# Side-chain substitutions in a nanobody against CutA

The nanobody covers a mixed surface on the divalent-cation tolerance protein CutA from a Thorarchaeota archaeon. The patch is built from strands, loops and adjoining helices, with aromatic side chains set among charged ones. All structures and binding effects described here are predictions from modelled interfaces, not measurements.

Target sequence: MKEYIIAITTCPEAESYKLAQILVDTKVCACVNIIPSVKSVYNWKGDIITDSEAILFIKTEARFEEMLKSVITKNHSYELPEFIVLKIESGSKDYLEWISANLLMPSS

Starting nanobody sequence: QVQLVESGGGVVQTGDSLMLSCTVSGHISSINAMGWFRQTPRKQREFVAAIFIRNGREIYGNSVKGRFTVSRDNAKNMVYLRMNSLKPEDTAVYFCAVKENPRGSVTSPERYDYWGQGTQVTVSS

Computed backbone of the complex, before any changes:
């Protein structure tokens, strides 16, 4: 059984399309949804920081998790980019098969 | 008090090479990245190059990719910008900067916490 995942990273909105294109072009994922206009709130050195970002919602198979992380890290403008993974519990068969058909395939 | 001092600027000819240096002194709790920016009159500060301290990854602005190299000497607490194949459009004041927060784009000047005074680079045609 193939296991499907959603990986999540964030980046500046102005950089989101280029990063999404790189990810899809390398075929480490099938699709990236770009969710713009996100406010990220966190503590830094005792201050509450609010950043404006986009979320990249990345659909792929679990076997690509490490390769996907590597591609994101190499192409991201942050040193510590967010990278978290959610398992896809279920989905329509045809859609999940479409994800698999658009990934880097082994030879043969 | 944190101080960044750039050196190595000057007047050169088109096609020449130049190396800028930046010395960081004072108490900084952590350094995430050291970056180079440049500014001409009437324009926004442009990202040139940066280096992440922990893993050495280098990031370049599109206009300098392939011509400029950023590097760091950890023992001397210095960062360098080697500029090859200089063009008149590279004429600017070059600033060294330090970024502490590992979040936020290394290309965004508003993400940098400490700045040098800048050094002038002028490239004659």

Numbering is sequential along each chain and follows no antibody scheme. In the starting model, the binder's CDR3 reaches target Y42, W44, K45, D51 and E53 on one side, and target E15 and the S77–L80 loop on the other. CDR1 meets target E79, while CDR2 lies along target T73–E79. Each variant is made from, and compared with, the baseline, meaning the best design up to that point.

## R111->K

The R111->K variant's predicted affinity is about the same as the baseline's. Binder R111, in CDR3, forms a salt bridge with D51 on a target strand, and lysine preserves it. Either positive side chain appears able to serve this carboxylate. The baseline keeps R111.

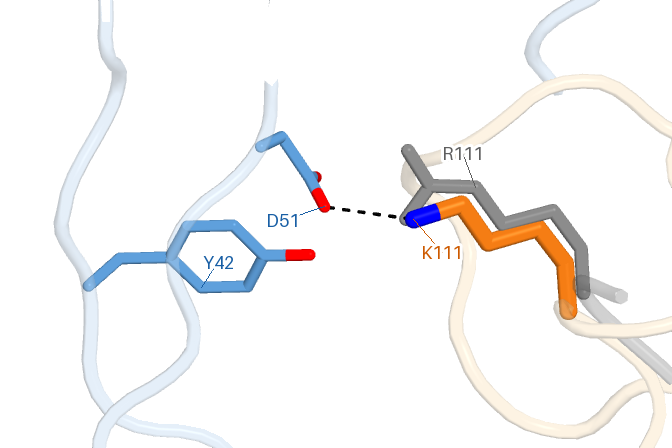
R111->K beside target Y42 and D51, with the old side chain in gray, the new one in orange and target residues in blue. The close-ups each come from a single predicted structure, whose polar contacts are dashed; a bond that most other predictions lack is treated as absent in the text.

## F52->P

F52->P greatly weakens predicted affinity and is discarded. Binder F52, in CDR2, rests against Y78 and E79 of the target loop, whereas the proline variant cannot be placed on the target with confidence. Proline removes the aromatic ring and restricts the backbone, and either change could be responsible.

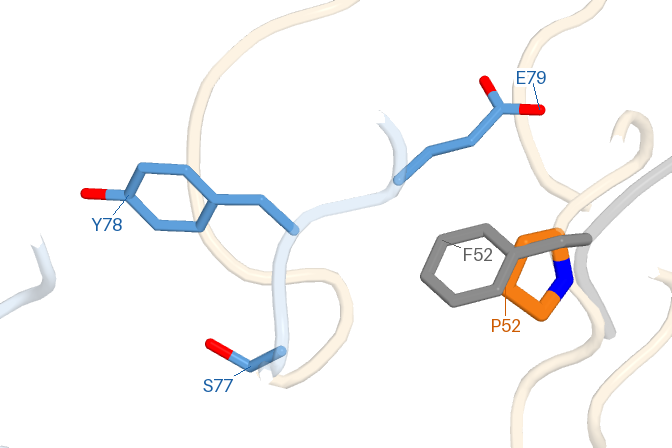
The F52->P variant laid onto the earlier design's pose, with target S77, Y78 and E79.

## N101->L

The binder with N101->L is predicted to underperform the baseline, so N101 stays. This CDR3 asparagine hydrogen-bonds to target Y42 and lies against target W44. Leucine is similar in size but has no polar group to offer the tyrosine hydroxyl. That may explain the loss, although the variant's binding geometry is too uncertain to confirm it.

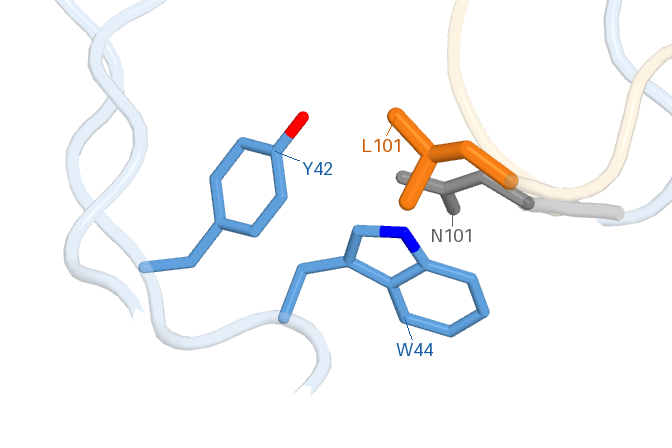
N101->L near target Y42 and W44.

## G104->H

Computed affinity is higher for the G104->H variant than for the baseline. Binder G104, in CDR3, only grazes target S77 and Y78. Histidine forms hydrogen bonds with target Y42 and D51, and binder T107 gains one with target E15. The imidazole ring, which can both donate and accept hydrogen bonds, seems to reach polar partners unavailable to glycine. This variant becomes the baseline.

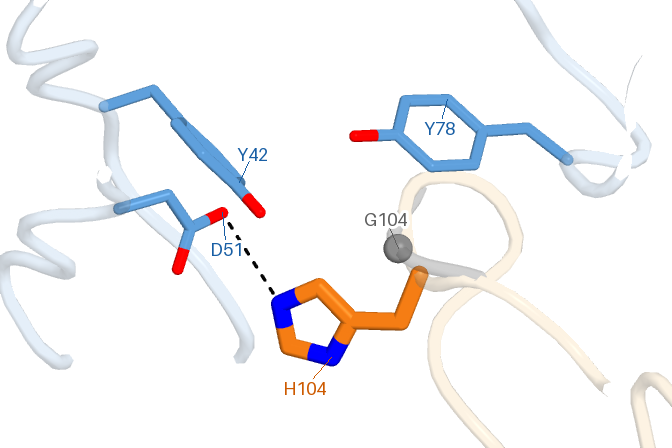
G104->H with target Y42, D51 and Y78.

## F52->H

F52->H weakens modelled affinity and is not retained. Histidine keeps the phenylalanine's contact with target E79 but loses that with target Y78. Binder R57 also loses its hydrogen bond to the Y78 backbone. A smaller, more polar ring apparently makes a poorer partner for the tyrosine, and the effect seems to extend to the neighbouring part of CDR2.

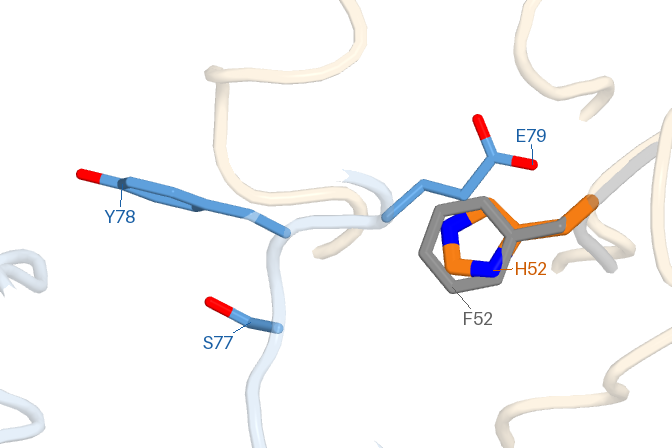
F52->H beside target S77, Y78 and E79.

## R57->V

The binder carrying R57->V is expected to bind less well than the baseline. In CDR2, R57 hydrogen-bonds to the backbone of target T73, K74, H76 and Y78, where a helix gives way to a loop. Exposed carbonyls at a helix end are natural partners for a guanidinium group. Valine, short and nonpolar, makes no lasting contact with the target, which probably accounts for the decline. R57 is kept.

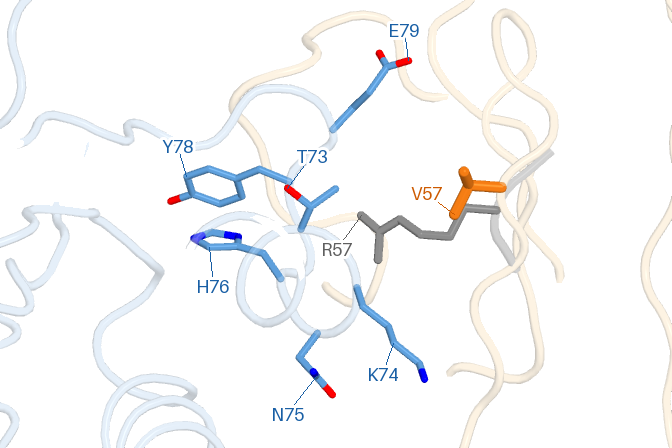
R57->V alongside target T73, K74, N75, H76, Y78 and E79.

## F52->K

Predicted affinity for the F52->K variant falls far below the baseline's, and the substitution is dropped. The phenylalanine's contacts with target Y78 and E79 give way to a complex with no reliable arrangement. Although lysine could in principle pair with the glutamate, a flexible, charged chain seems a poor replacement for a flat hydrophobic ring here.

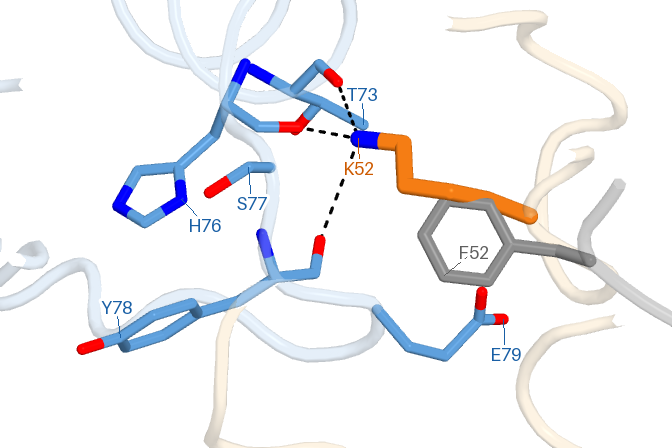
F52->K with target T73, H76, S77, Y78 and E79.

## P102->F

P102->F lowers computed affinity, so the proline remains. Binder P102, in CDR3, sits against target W44 and L80, and its backbone hydrogen-bonds with that of target E79 and L80. Phenylalanine keeps the nonpolar contacts but not the backbone pairing, and binder R57 loses its bond to the backbone of target K74. Proline's compact, rigid ring may hold CDR3 in the shape that this pairing requires.

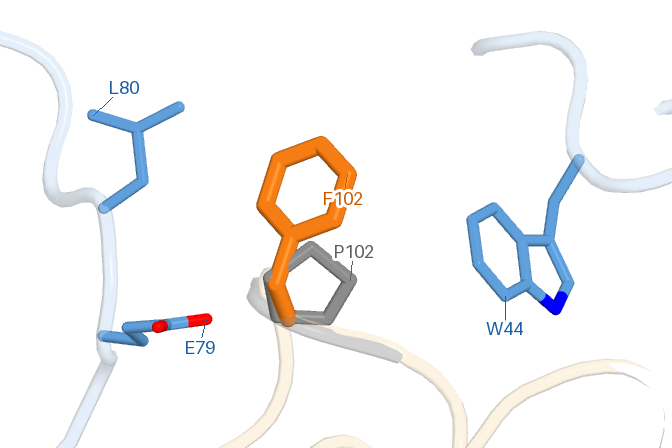
P102->F near target W44, E79 and L80.

## S105->R

The binder with S105->R is predicted to underperform the baseline by a wide margin and is set aside. Binder S105, in CDR3, hydrogen-bonds to target E15 and S77 while nestling against target Y78. With arginine, the model settles on no convincing binding mode. The site probably fits a small hydroxyl-bearing residue and lacks room for a long side chain, even one opposite in charge to E15.

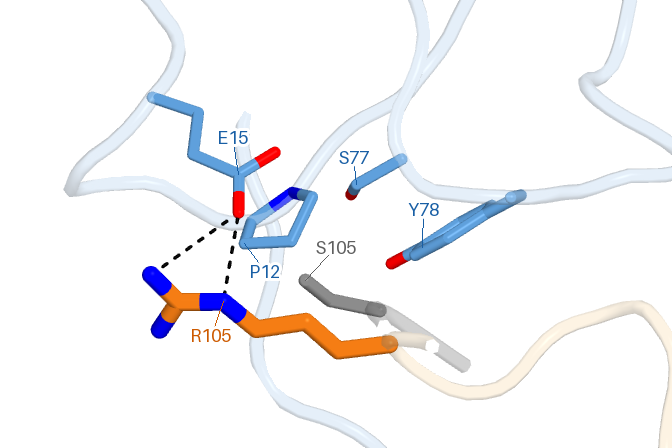
S105->R among target P12, E15, S77 and Y78.

## P102->Y

The P102->Y variant's modelled affinity is lower than the baseline's. Like phenylalanine, tyrosine still touches target W44 and L80 but forfeits the backbone hydrogen bonds with target E79 and L80. The agreement between these aromatic variants suggests that added bulk cannot make up for the main-chain pairing seen with proline. P102 again stays.

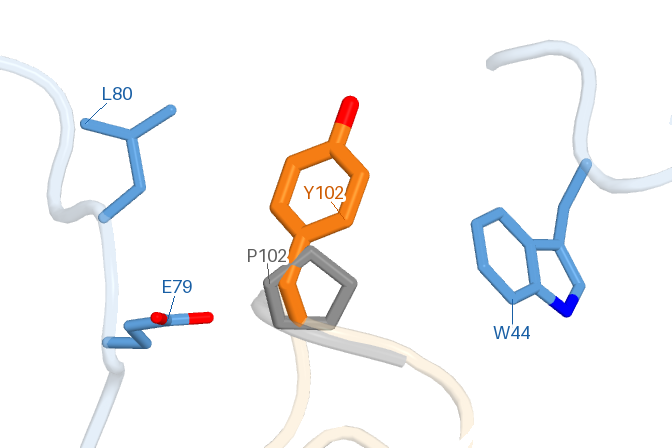
P102->Y near target W44, E79 and L80.

## N101->K

N101->K reduces predicted affinity and is not carried forward. Lysine remains against target W44 but loses the asparagine's hydrogen bond to target Y42. A new hydrogen bond between binder S30 and target K45 does not appear to compensate. Together with the leucine result, this points to a need for a short polar group positioned to meet Y42.

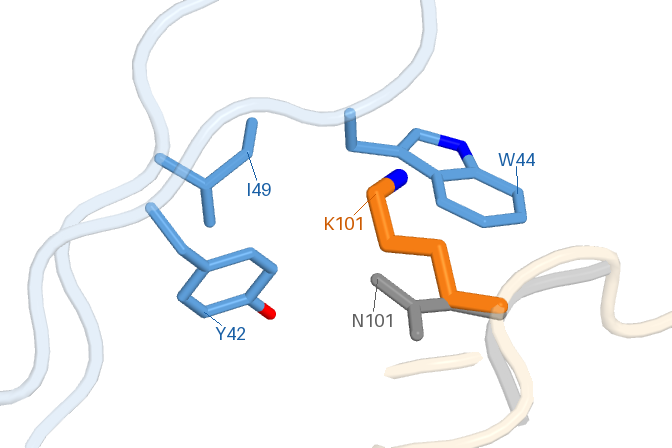
N101->K with target Y42, W44 and I49.

## T107->L

The binder with T107->L is predicted to outbind the baseline. In CDR3, T107 hydrogen-bonds to E15 on a target helix, and leucine exchanges that bond for close contact with target E15 and S77. Even polar residues present carbon atoms that a nonpolar side chain can cover, and this coverage may be worth more than a hydrogen bond that competes with water. The new baseline carries both H104 and L107.

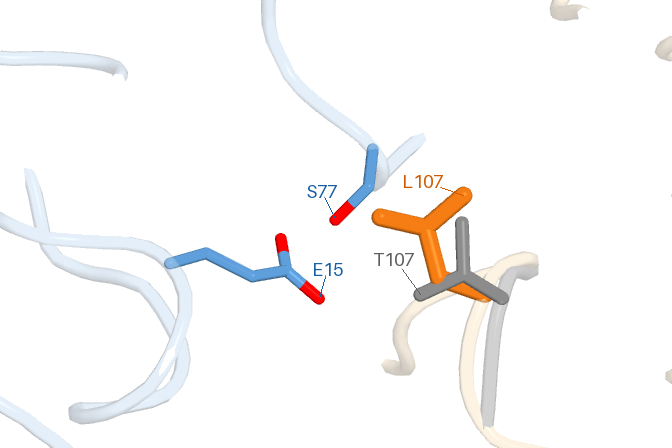
T107->L beside target E15 and S77.

## F52->D

Expected affinity is lower for the F52->D variant than for the baseline. Aspartate touches target E79 but not Y78, and it brings a negative charge close to the glutamate. Binder K99 gains a salt bridge with target E79, while binder N32 loses the hydrogen bond it now makes to that residue. As with histidine, lost contact with Y78 is a plausible cause. F52 is retained.

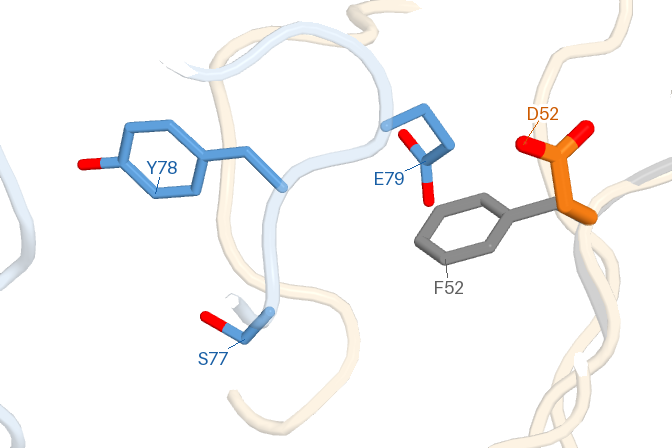
F52->D beside target S77, Y78 and E79.

## S105->G

S105->G weakens computed affinity and is discarded. In the current baseline, the serine hydrogen-bonds to target E15 and S77 and contacts target P12 and Y78. Glycine merely brushes S77 and Y78. Binder P102 also loses its backbone bonds with target E79 and L80, and binder L107 loses contact with target S77. Serine therefore seems to help seat the surrounding stretch of CDR3, a role that neither glycine nor arginine fills.

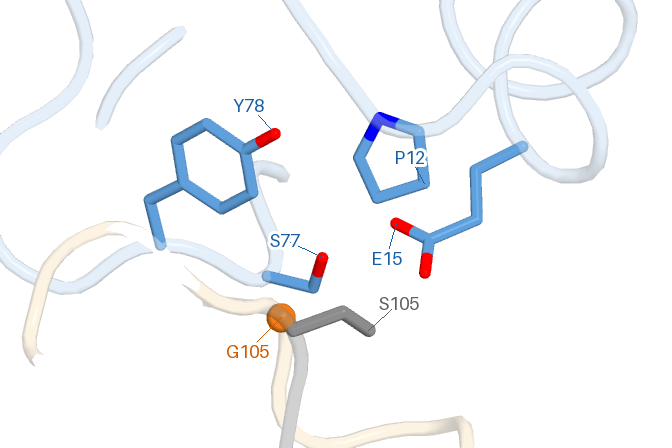
S105->G among target P12, E15, S77 and Y78.

## N101->G

The binder with N101->G is predicted to fall far short of the baseline, and N101 is kept. Glycine loses the hydrogen bond to target Y42 and makes only glancing contact with target W44. Binder H104 gains contact with W44 but gives up its bond to target D51. At target K45, a salt bridge from binder D113 appears and a hydrogen bond from binder S29 disappears. Removing the side chain apparently rearranges the loop, beyond costing the Y42 bond.

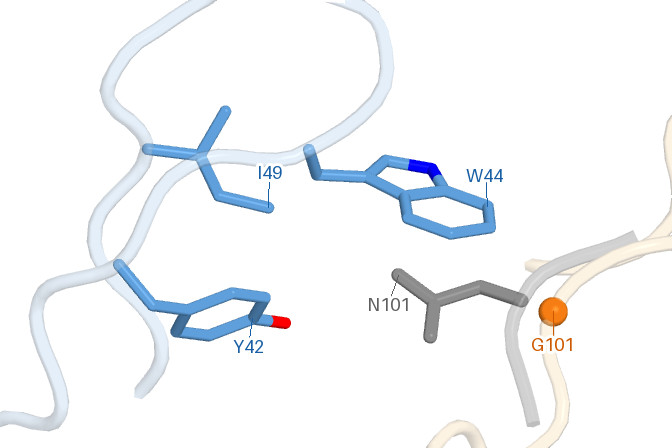
N101->G with target Y42, W44 and I49.

## N32->S

The N32->S variant has higher predicted affinity than the baseline. At this CDR1 position, asparagine and serine both hydrogen-bond to target E79. The difference appears in CDR2, where binder R54 now lies against E79 and hydrogen-bonds to it through the main chain. The shorter serine may leave room for CDR2 to close around the glutamate. S32 joins H104 and L107 in the baseline.

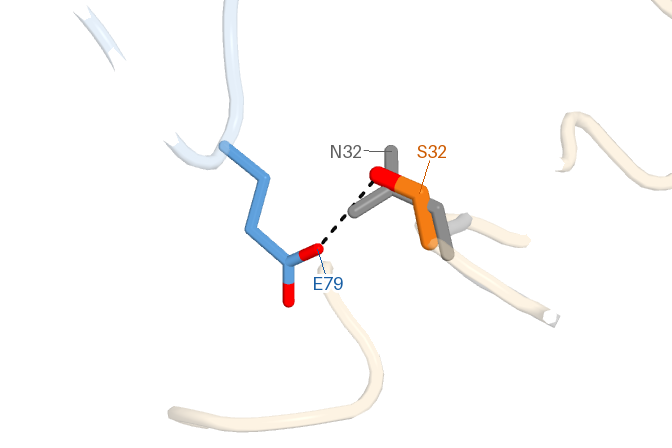
N32->S beside target E79.

## R111->K

Applied to the updated baseline, R111->K again leaves modelled affinity essentially unchanged. The salt bridge with target D51 persists. Binder P102 gains contact with target E79 and binder S105 with target P12, while binder R54 loses its backbone bond to E79. These shifts may offset one another or simply matter little. The baseline retains arginine.

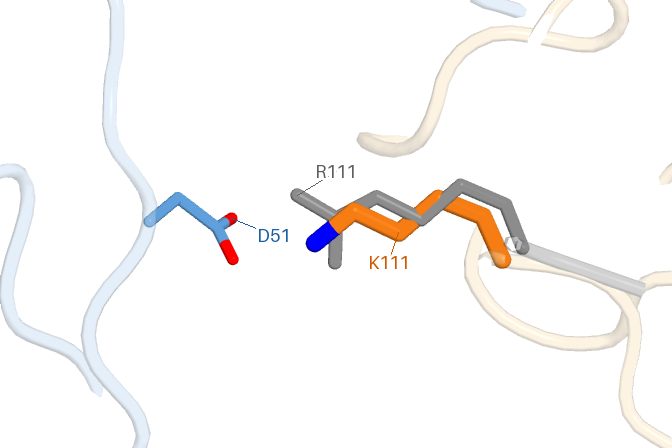
R111->K beside target D51.

## R54->L

The binder with R54->L is expected to roughly match the baseline. At this CDR2 position, leucine reproduces both the arginine's contact with target E79 and its backbone hydrogen bond to that residue. Neither interaction requires a positive charge, which likely explains the tolerance. With no clear gain, R54 stays.

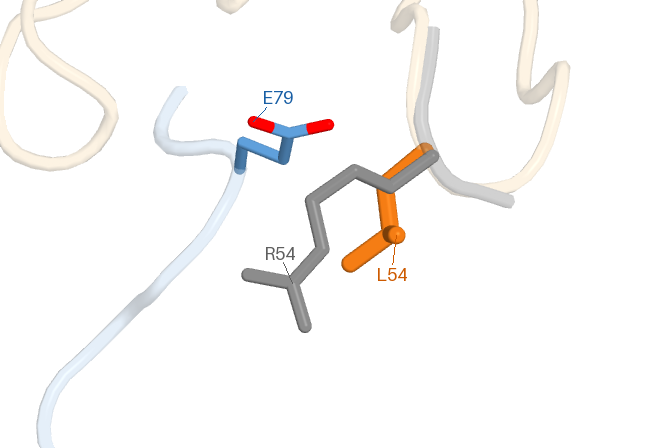
R54->L beside target E79.

## S108->L

Predicted affinity for the S108->L variant is about level with the baseline's. Binder S108, in CDR3, has no consistent contact with the target. Leucine reaches target P12, and binder S105 also comes against that proline. The contacts do not explain why this added nonpolar surface brings no clear benefit. The substitution is not adopted.

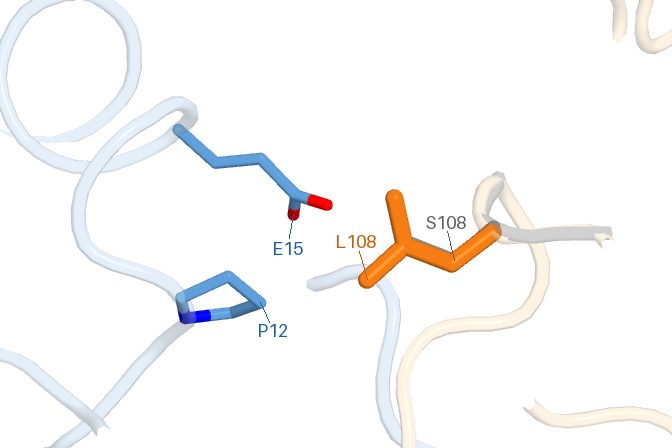
S108->L near target P12 and E15.

## Final design

The best design carries N32->S/G104->H/T107->L. Its predicted binding is far better than that of the starting nanobody, and its interface is modelled with confidence.

Final nanobody sequence: QVQLVESGGGVVQTGDSLMLSCTVSGHISSISAMGWFRQTPRKQREFVAAIFIRNGREIYGNSVKGRFTVSRDNAKNMVYLRMNSLKPEDTAVYFCAVKENPRHSVLSPERYDYWGQGTQVTVSS

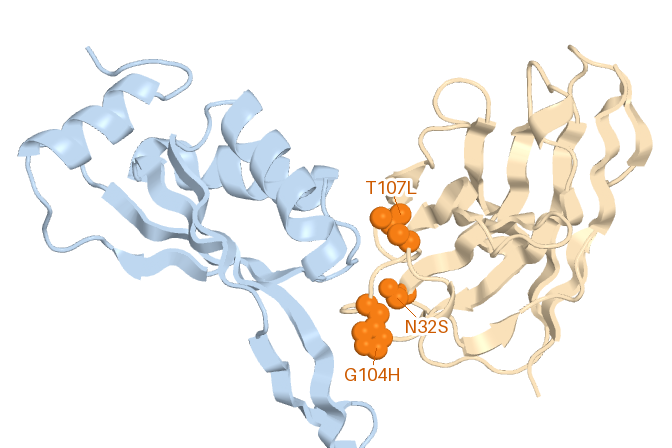
The whole final complex, with the target in pale blue, the binder in pale orange and the side chains that differ from the start as orange spheres.

## What the target favors in a binder

The predictions favor a binder that grips the target's T73–L80 stretch through both backbone and side chains. In CDR2, this means arginine at 57 for the exposed backbone and phenylalanine at 52 against target Y78 and E79. In CDR3, proline at 102 and valine at 106 pair with the target's main chain, while serine at 105 links target E15 and S77. Serine is preferred to asparagine at binder position 32, next to target E79, and leucine to threonine at 107, over target E15 and S77.

Around target Y42, W44 and D51, the models favor well-placed polar groups: asparagine at binder position 101 and histidine at 104. Arginine or lysine at 111 pairs equally well with target D51. Binder E100 forms a salt bridge with target K45, though its contribution is untested. Binder positions 54 and 108 accept leucine with little predicted effect.

The predictions argue against proline or polar and charged replacements at binder position 52, valine at 57, and bulky aromatics at 102. They also disfavor leucine, lysine or glycine at 101, and arginine or glycine at 105. A nearby target carboxylate is not reason enough to add a positive charge, since at positions 52 and 105 shape and fit appear to matter more.